# Tuning an antibody against the bacterial ribonuclease P protein

The target is the protein component of bacterial ribonuclease P, the enzyme that trims the 5′ leader from precursor tRNA. Its site in this tutorial combines β-strands with nearby helices and loops, and the binder is an antibody Fv.

Target sequence: MSGFSLRKDERILKGPHFKEVLTKGEKFQTGNFTVIFNPNDADKNRLGITVSKKVGNAVKRNRVKRLVREFFRLNKTQIPCCHDIVFIAKKGAASLNYFTLYEELKGFLE

Starting antibody: VH: QVQLVQSGAEVKKPGASVKVSCKAFGYTFTTAKIHWVRQAPGQGLEWVGWINPHDGDTNYAQKFQGRVTMTRDTSISTAYMELSRLRSDDTAVYYCARLRPLTRSFDIWGQGTMVTVSS VL: DIQMTQSPSSVSASVGDRVTIACRASESIHSWLNWYQQRPGKAPQLLIYASDTLQSGVPSRFSGSGSGTDFTLTINSLQPEDFATYYCQQVWTSPTTFGGGTKLEIK

Structure prediction before any mutation:
Amino acid sequence: MSGFSLRKDERILKGPHFKEVLTKGEKFQTGNFTVIFNPNDADKNRLGITVSKKVGNAVKRNRVKRLVREFFRLNKTQIPCCHDIVFIAKKGAASLNYFTLYEELKGFLE
Amino acid sequence: QVQLVQSGAEVKKPGASVKVSCKAFGYTFTTAKIHWVRQAPGQGLEWVGWINPHDGDTNYAQKFQGRVTMTRDTSISTAYMELSRLRSDDTAVYYCARLRPLTRSFDIWGQGTMVTVSS
Amino acid sequence: DIQMTQSPSSVSASVGDRVTIACRASESIHSWLNWYQQRPGKAPQLLIYASDTLQSGVPSRFSGSGSGTDFTLTINSLQPEDFATYYCQQVWTSPTTFGGGTKLEIK
């Protein structure tokens, strides 16, 4: 139950931390995502998600956010502490399901 | 089964160029930076630079700026390092290594390519 | 650039001994320190990342510790196959830099 859930403090980067990651973070890039990440001085990983309006309407964008949250939640033991991590979803992300998203993003965990 | 396989040893004269290849197996080539590290005989490890295979972006150690060019061919999962205007003190084993993004560690290394520069 | 200083430059020890190798950074690198083993004629192999985390497949006789500027690699109960040169590496800031190495010779 608790092992796979996202805690509130793991799900949301605050504005200053979000900007810092985007400005100074390292990039991991795929066809449908740019993942920007930086070590943090907290004792936990923190997740941010940005979905471009090019992805589609609010329903499509929220679905992509849910898929990314699911990826983070299900693979959180493989993400070494401790980073601020922002997923930026690009236009093609709306066509993904969890399995195709995982195949695209698994290299980040490796 | 993840591995990096490098091209064979090279013997060059001073002033020439050398291009070493590094072919990736067992993972998606574009997902991790490839770093190049060299080691002169009996000496320690010296960082040369990296290439990001996704977009071709590079970063070179200051010492090699203007003499090194790193490229890649994503269709054959291969990274390249070219060093020009070779000198005798460029004699070294040249390694490629994969950077793990989250740990910033070189978890997979190529077998090394000996480059000998002699007249 | 962050300078990495290893000590000693070489050490000679017997099978079964405990060996400690030090690595010092010229400024804080927090815990962003890796250790590599290089056997003669071979490529380096990752032993430890993040100062103290063993890479998969590395024997438990190896351990790392430290944070900030001072780090150690410890080999408990030295084995014949541990004859090698050991390098530390900082990965906190670009450019990444290596220590000068410590050659471990087994009597």

Residues are numbered sequentially along each chain, not by an antibody scheme. All structures and binding changes here come from computer predictions of the interface, not from measurements.

At the start, heavy-chain CDR-H1 and CDR-H2 meet the target strand carrying E26, F28 and Q29. CDR-H3 reaches target F37, H83, F108 and E110, among others, while light-chain W32 and W92 rest against target P39. Each round makes a mutation in the template, meaning the best design so far.

## Round 1: heavy-chain R100E

Is the heavy-chain R100E variant a stronger binder? No, it is predicted to be far weaker. In the template, this CDR-H3 arginine lies against target E110 and hydrogen-bonds to its backbone. With glutamate, the antibody cannot be placed reliably. A likely reason is repulsion, since the mutation puts a negative charge beside an acidic target residue. The arginine stays.

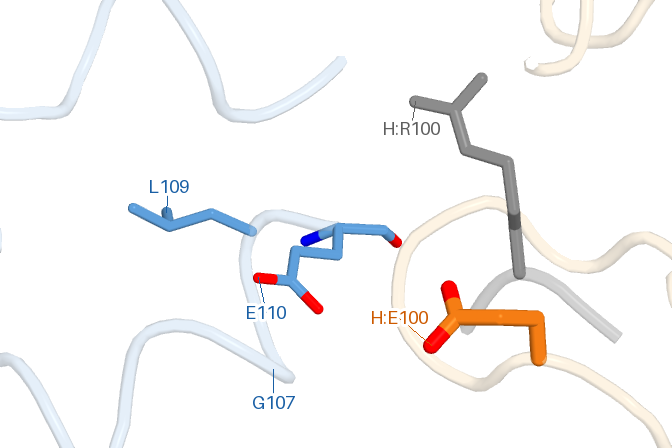
Heavy-chain R100E near target G107, L109 and E110, with the old side chain in gray, the new one in orange and target residues in blue. Only one of the repeated predictions is pictured each time, with dashes for its possible hydrogen bonds; the text goes by what most predictions agree on, which may be fewer bonds.

## Round 2: light-chain W32Y

Is the light-chain W32Y variant going to bind the target worse? Yes, worse, according to the prediction. The CDR-L1 tryptophan covers target P39 and H83. Tyrosine offers a smaller, more polar surface, which may suit that patch less well, but the variant's pose is too uncertain to tell. The template is unchanged.

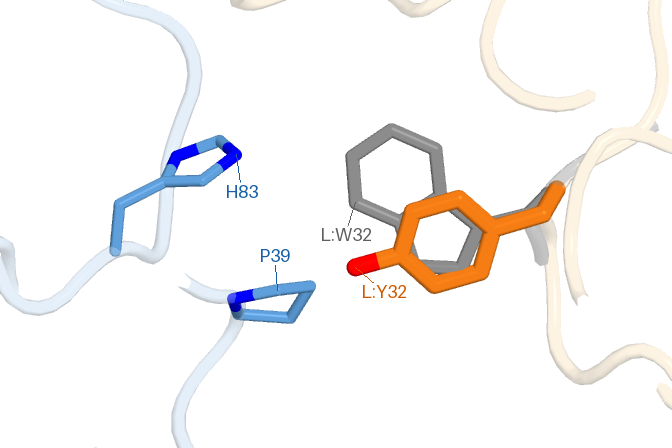
Light-chain W32Y beside target P39 and H83.

## Round 3: heavy-chain K33Y

Relative to the template, would heavy-chain K33Y be expected to raise or lower binding? Raise it, most likely, and by a lot. The CDR-H1 lysine forms a salt bridge with target E26. Tyrosine instead lies across target E26 and K27 and hydrogen-bonds to the K27 backbone. Broad packing with a polar anchor seems to be worth more here than the charge pair. K33Y enters the template.

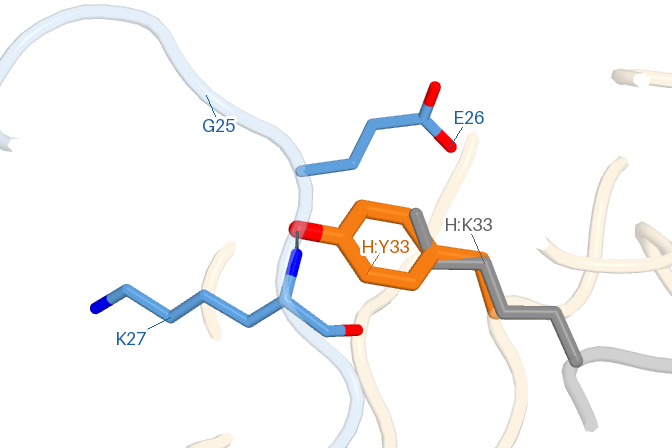
Heavy-chain K33Y beside target G25, E26 and K27.

## Round 4: light-chain W32H

Is light-chain W32H an upgrade? No, it is a predicted downgrade. Histidine keeps the contact with target P39 but loses that with H83, while light-chain W92 picks up target N40. The small, polar ring may be a poor substitute for tryptophan's hydrophobic face, and it is not kept.

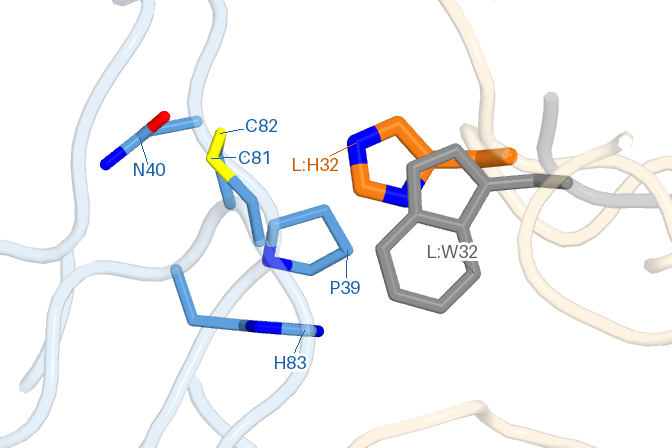
Light-chain W32H among target P39, N40, C81, C82 and H83.

## Round 5: heavy-chain Y33D

Is binding lost with heavy-chain Y33D? Yes, computed binding declines steeply, and no dependable pose emerges. Aspartate is probably too short to reproduce tyrosine's packing and its bond to the target K27 backbone, and it brings a like charge toward target E26. Tyrosine remains.

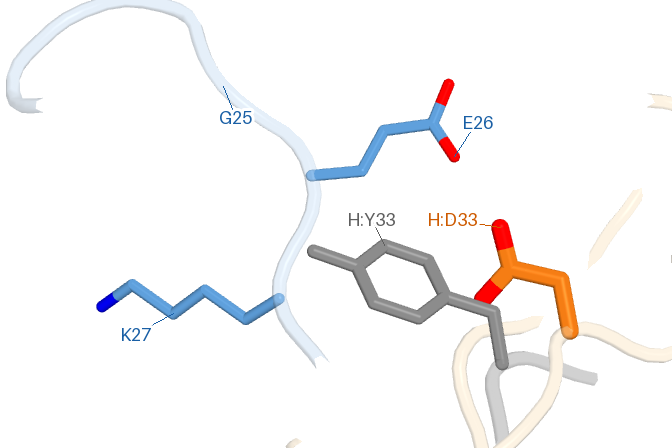
Heavy-chain Y33D with target G25, E26 and K27.

## Round 6: heavy-chain T30Q

Does heavy-chain T30Q make a stronger binder? No, it is predicted to bind about as well. This CDR-H1 threonine only grazes target Q29, and glutamine finds no lasting partner, so there appears to be little to gain or lose in the exchange. The template keeps threonine.

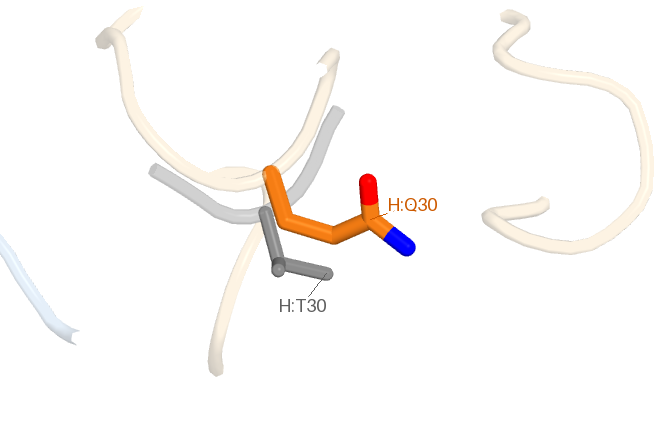
Heavy-chain T30Q, with no target residue close enough to draw.

## Round 7: light-chain W32Y alongside heavy-chain Y33

Now that the template carries heavy-chain Y33, is the light-chain W32Y variant going to bind worse? Yes, the prediction is again worse. This time the contacts can be read: the new tyrosine rests on target P39 and hydrogen-bonds to the backbone of target C82, but lacks tryptophan's packing on H83. A new hydrogen bond need not be a net gain, because polar groups must shed water to form it. Tryptophan stays.

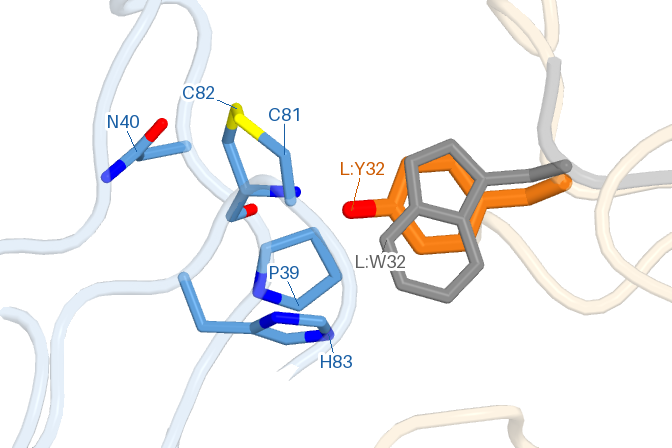
Light-chain W32Y among target P39, N40, C81, C82 and H83.

## Round 8: heavy-chain R104S

Would heavy-chain R104S be expected to raise or lower binding? Lower it, most likely, and sharply. This CDR-H3 arginine forms a salt bridge with target E26, hydrogen-bonds to N38 and leans on P39. The serine variant has no trustworthy pose, plausibly because serine lacks both the reach and the charge for those interactions. The template stands.

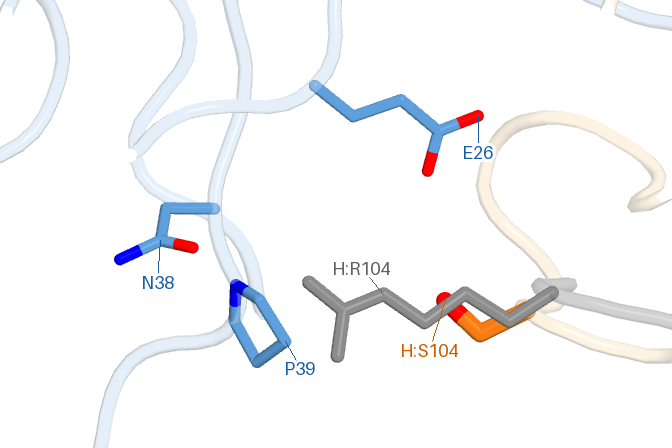
Heavy-chain R104S with target E26, N38 and P39.

## Round 9: heavy-chain Y33F

Is heavy-chain Y33F an upgrade? No, it is modelled as a severe downgrade. Phenylalanine keeps the ring and removes only the hydroxyl, yet the complex is no longer predicted with confidence. This suggests that tyrosine's hydrogen bond to the target K27 backbone is central to its advantage, and that a ring alone is not enough. Tyrosine is retained.

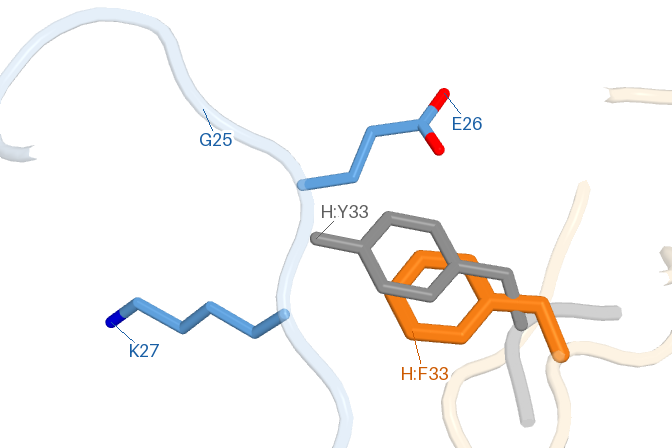
Heavy-chain Y33F next to target G25, E26 and K27.

## Round 10: heavy-chain T30R

Is binding lost with heavy-chain T30R? Yes, predicted binding falls a long way. Threonine's faint contact with target Q29 does not explain this, since glutamine gives it up harmlessly, and the arginine variant offers no reliable structure to inspect. Added positive charge or length may be responsible. The mutation is dropped.

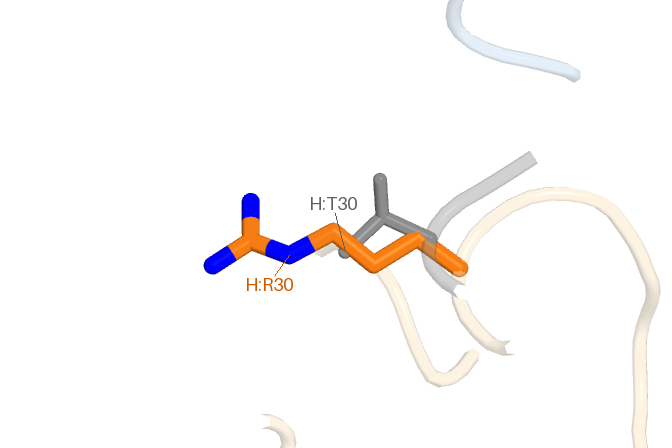
Heavy-chain T30R, with no target residue within drawing range.

## Round 11: heavy-chain D55S

Is the heavy-chain D55S variant a stronger binder? No, it is computed to be much weaker. The CDR-H2 aspartate merely brushes target K27 and Q29, yet with serine the antibody's placement becomes uncertain. One possibility is that aspartate attracts the positive K27, which would not require close packing. Aspartate stays.

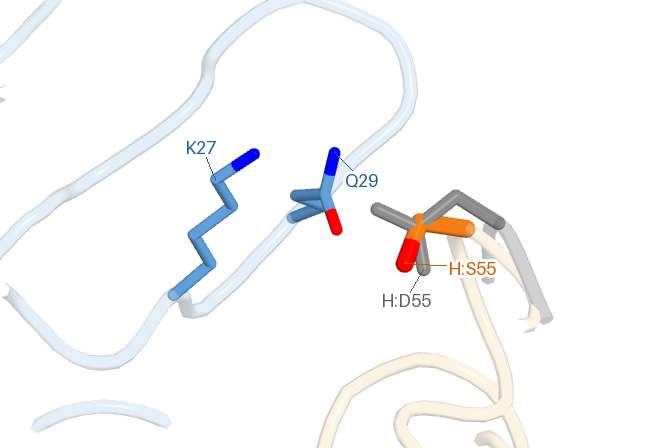
Heavy-chain D55S laid onto the template's pose, near target K27 and Q29.

## Round 12: heavy-chain T31L

Is the heavy-chain T31L variant going to bind the target worse? No, it is predicted to bind better. Both side chains sit against target F28 from CDR-H1, but leucine is larger and wholly nonpolar, so it probably matches the aromatic ring better. Elsewhere, light-chain W92 gains contact with target N40. T31L joins K33Y in the template.

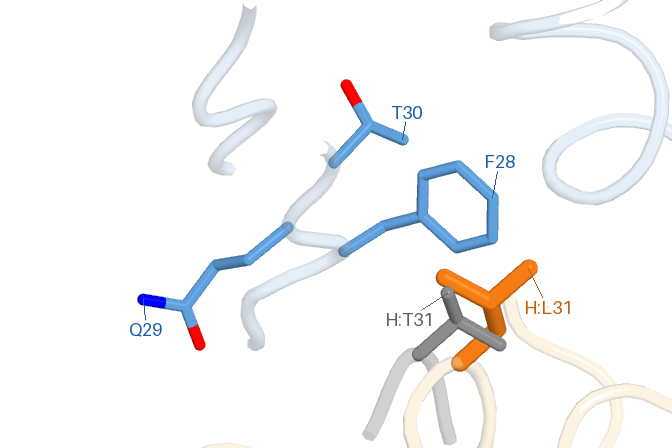
Heavy-chain T31L beside target F28, Q29 and T30.

## Round 13: heavy-chain D55L

Should we expect heavy-chain D55L to raise or lower binding? Lower it, most likely, by a wide margin. Aspartate skims target Q29 and leucine skims target K27, but the larger changes lie elsewhere.

Heavy-chain L31 moves from target F28 to F108, and heavy-chain Y33 picks up F28. Heavy-chain N52 trades its hydrogen bond to target Q29 for one to the K27 backbone, and heavy-chain R104 loses its bond to target N38. The aspartate, which is kept, may help hold the loops in register with the target.

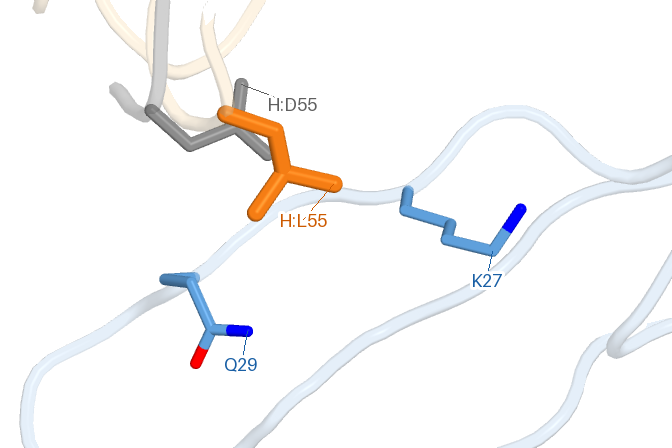
Heavy-chain D55L near target K27 and Q29.

## Round 14: light-chain W32L

Is light-chain W32L an upgrade? No, the prediction makes it more of a sidegrade. Leucine holds on to target P39 and lets go of H83, while heavy-chain L102 gains target F37 and loses L109.

Histidine and tyrosine also give up target H83, so that loss alone is unlikely to explain their poorer results. A reading that fits all these variants is that the position prefers a hydrophobic side chain against target P39. With no gain from leucine, the template keeps tryptophan.

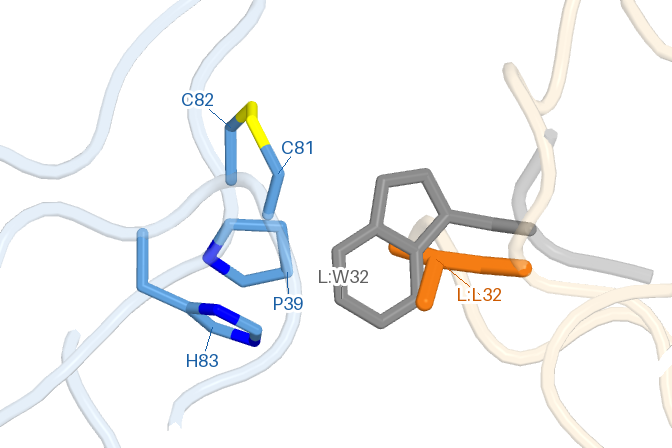
Light-chain W32L among target P39, C81, C82 and H83.

## Round 15: heavy-chain D55H

Is binding lost with heavy-chain D55H? Yes, modelled binding drops heavily. Aspartate has only a glancing contact with target Q29, and the histidine variant settles into no convincing pose. Small, hydrophobic and aromatic replacements all fare badly, which points to the negative charge, although the contacts cannot establish that. The template is unchanged.

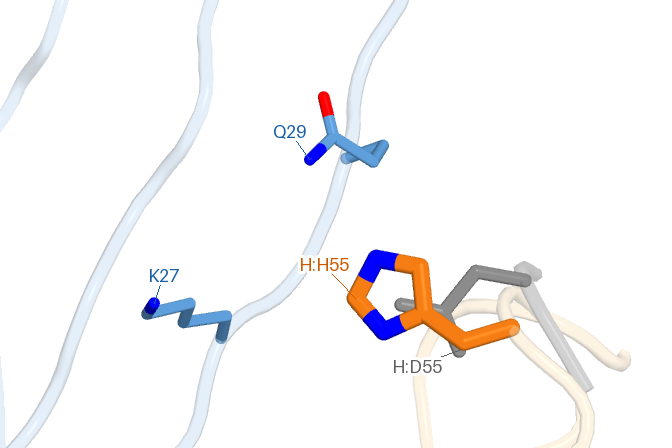
Heavy-chain D55H near target K27 and Q29.

## Round 16: heavy-chain A32Y

Is the heavy-chain A32Y variant a stronger binder? Yes, it is predicted to be stronger. The CDR-H1 alanine makes no consistent contact with the target. Tyrosine reaches target F28 and G107 and hydrogen-bonds to the G107 backbone, apparently filling unused space between strand and helix. Glycine has no side chain, which leaves its backbone easy to approach. A32Y is carried forward.

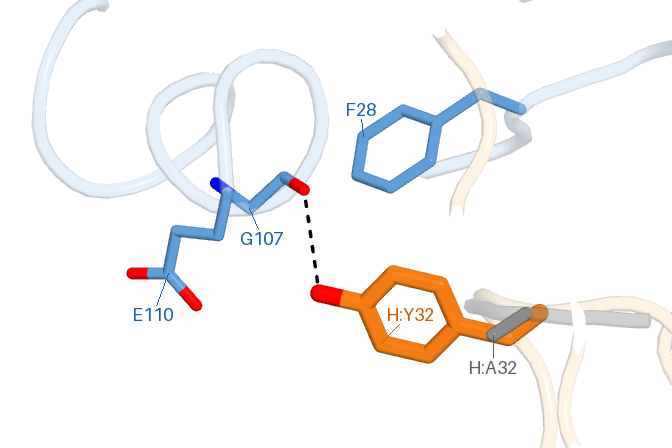
Heavy-chain A32Y with target F28, G107 and E110.

## Round 17: heavy-chain Y32F

Is the heavy-chain Y32F variant going to bind worse? No, it is expected to bind about equally. Phenylalanine preserves the packing against target F28 and G107 without the hydrogen bond, so the ring seems to supply most of the benefit. Compare heavy-chain position 33, where removing the same hydroxyl is very costly. The template keeps tyrosine.

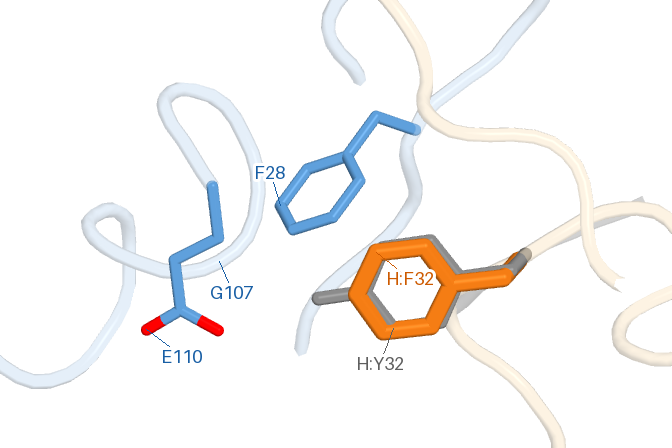
Heavy-chain Y32F with target F28, G107 and E110.

## Heavy-chain T31L/A32Y/K33Y

The best design overall carries heavy-chain T31L/A32Y/K33Y, all in CDR-H1. It is predicted to bind far better than the start, and its interface is modelled with confidence.

Final antibody: VH: QVQLVQSGAEVKKPGASVKVSCKAFGYTFTLYYIHWVRQAPGQGLEWVGWINPHDGDTNYAQKFQGRVTMTRDTSISTAYMELSRLRSDDTAVYYCARLRPLTRSFDIWGQGTMVTVSS VL: DIQMTQSPSSVSASVGDRVTIACRASESIHSWLNWYQQRPGKAPQLLIYASDTLQSGVPSRFSGSGSGTDFTLTINSLQPEDFATYYCQQVWTSPTTFGGGTKLEIK

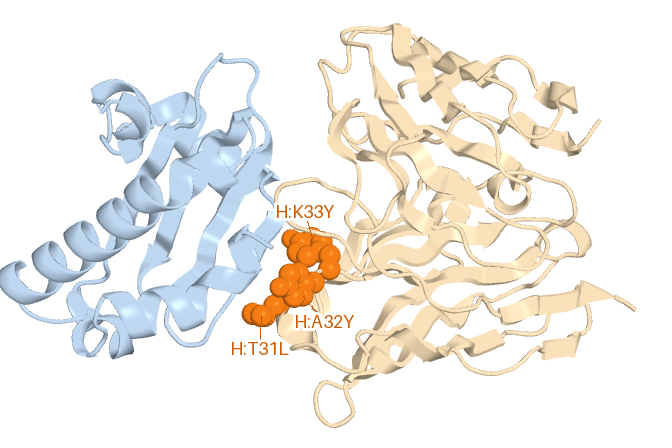
The whole final complex, with the target in pale blue, the antibody in pale orange and the side chains of heavy-chain T31L/A32Y/K33Y as orange spheres.

## What this target wants from a binder

The predictions favor a CDR-H1 with substantial side chains: leucine at heavy-chain 31 against target F28, an aromatic ring at 32 against target F28 and G107, and tyrosine at 33 to bond with the target K27 backbone.

They also favor arginines at heavy-chain 100 and 104, facing target E110 and E26, aspartate at heavy-chain 55, and tryptophan or leucine at light-chain 32 over target P39. Heavy-chain P101 and L102 cover a largely hydrophobic patch that includes target F37, I79 and F108. Heavy-chain N52 and H54 meet target Q29, and light-chain W92 covers target P39 to D41. No round tests these last positions, so their importance is inferred from contacts alone.

The predictions argue against reversing or removing the CDR-H3 arginine charges, replacing heavy-chain Y33 even with phenylalanine, and putting histidine or tyrosine at light-chain 32. They also disfavor arginine at heavy-chain 30 and every tested replacement of heavy-chain D55, so a residue that hardly meets the target is not necessarily free to change.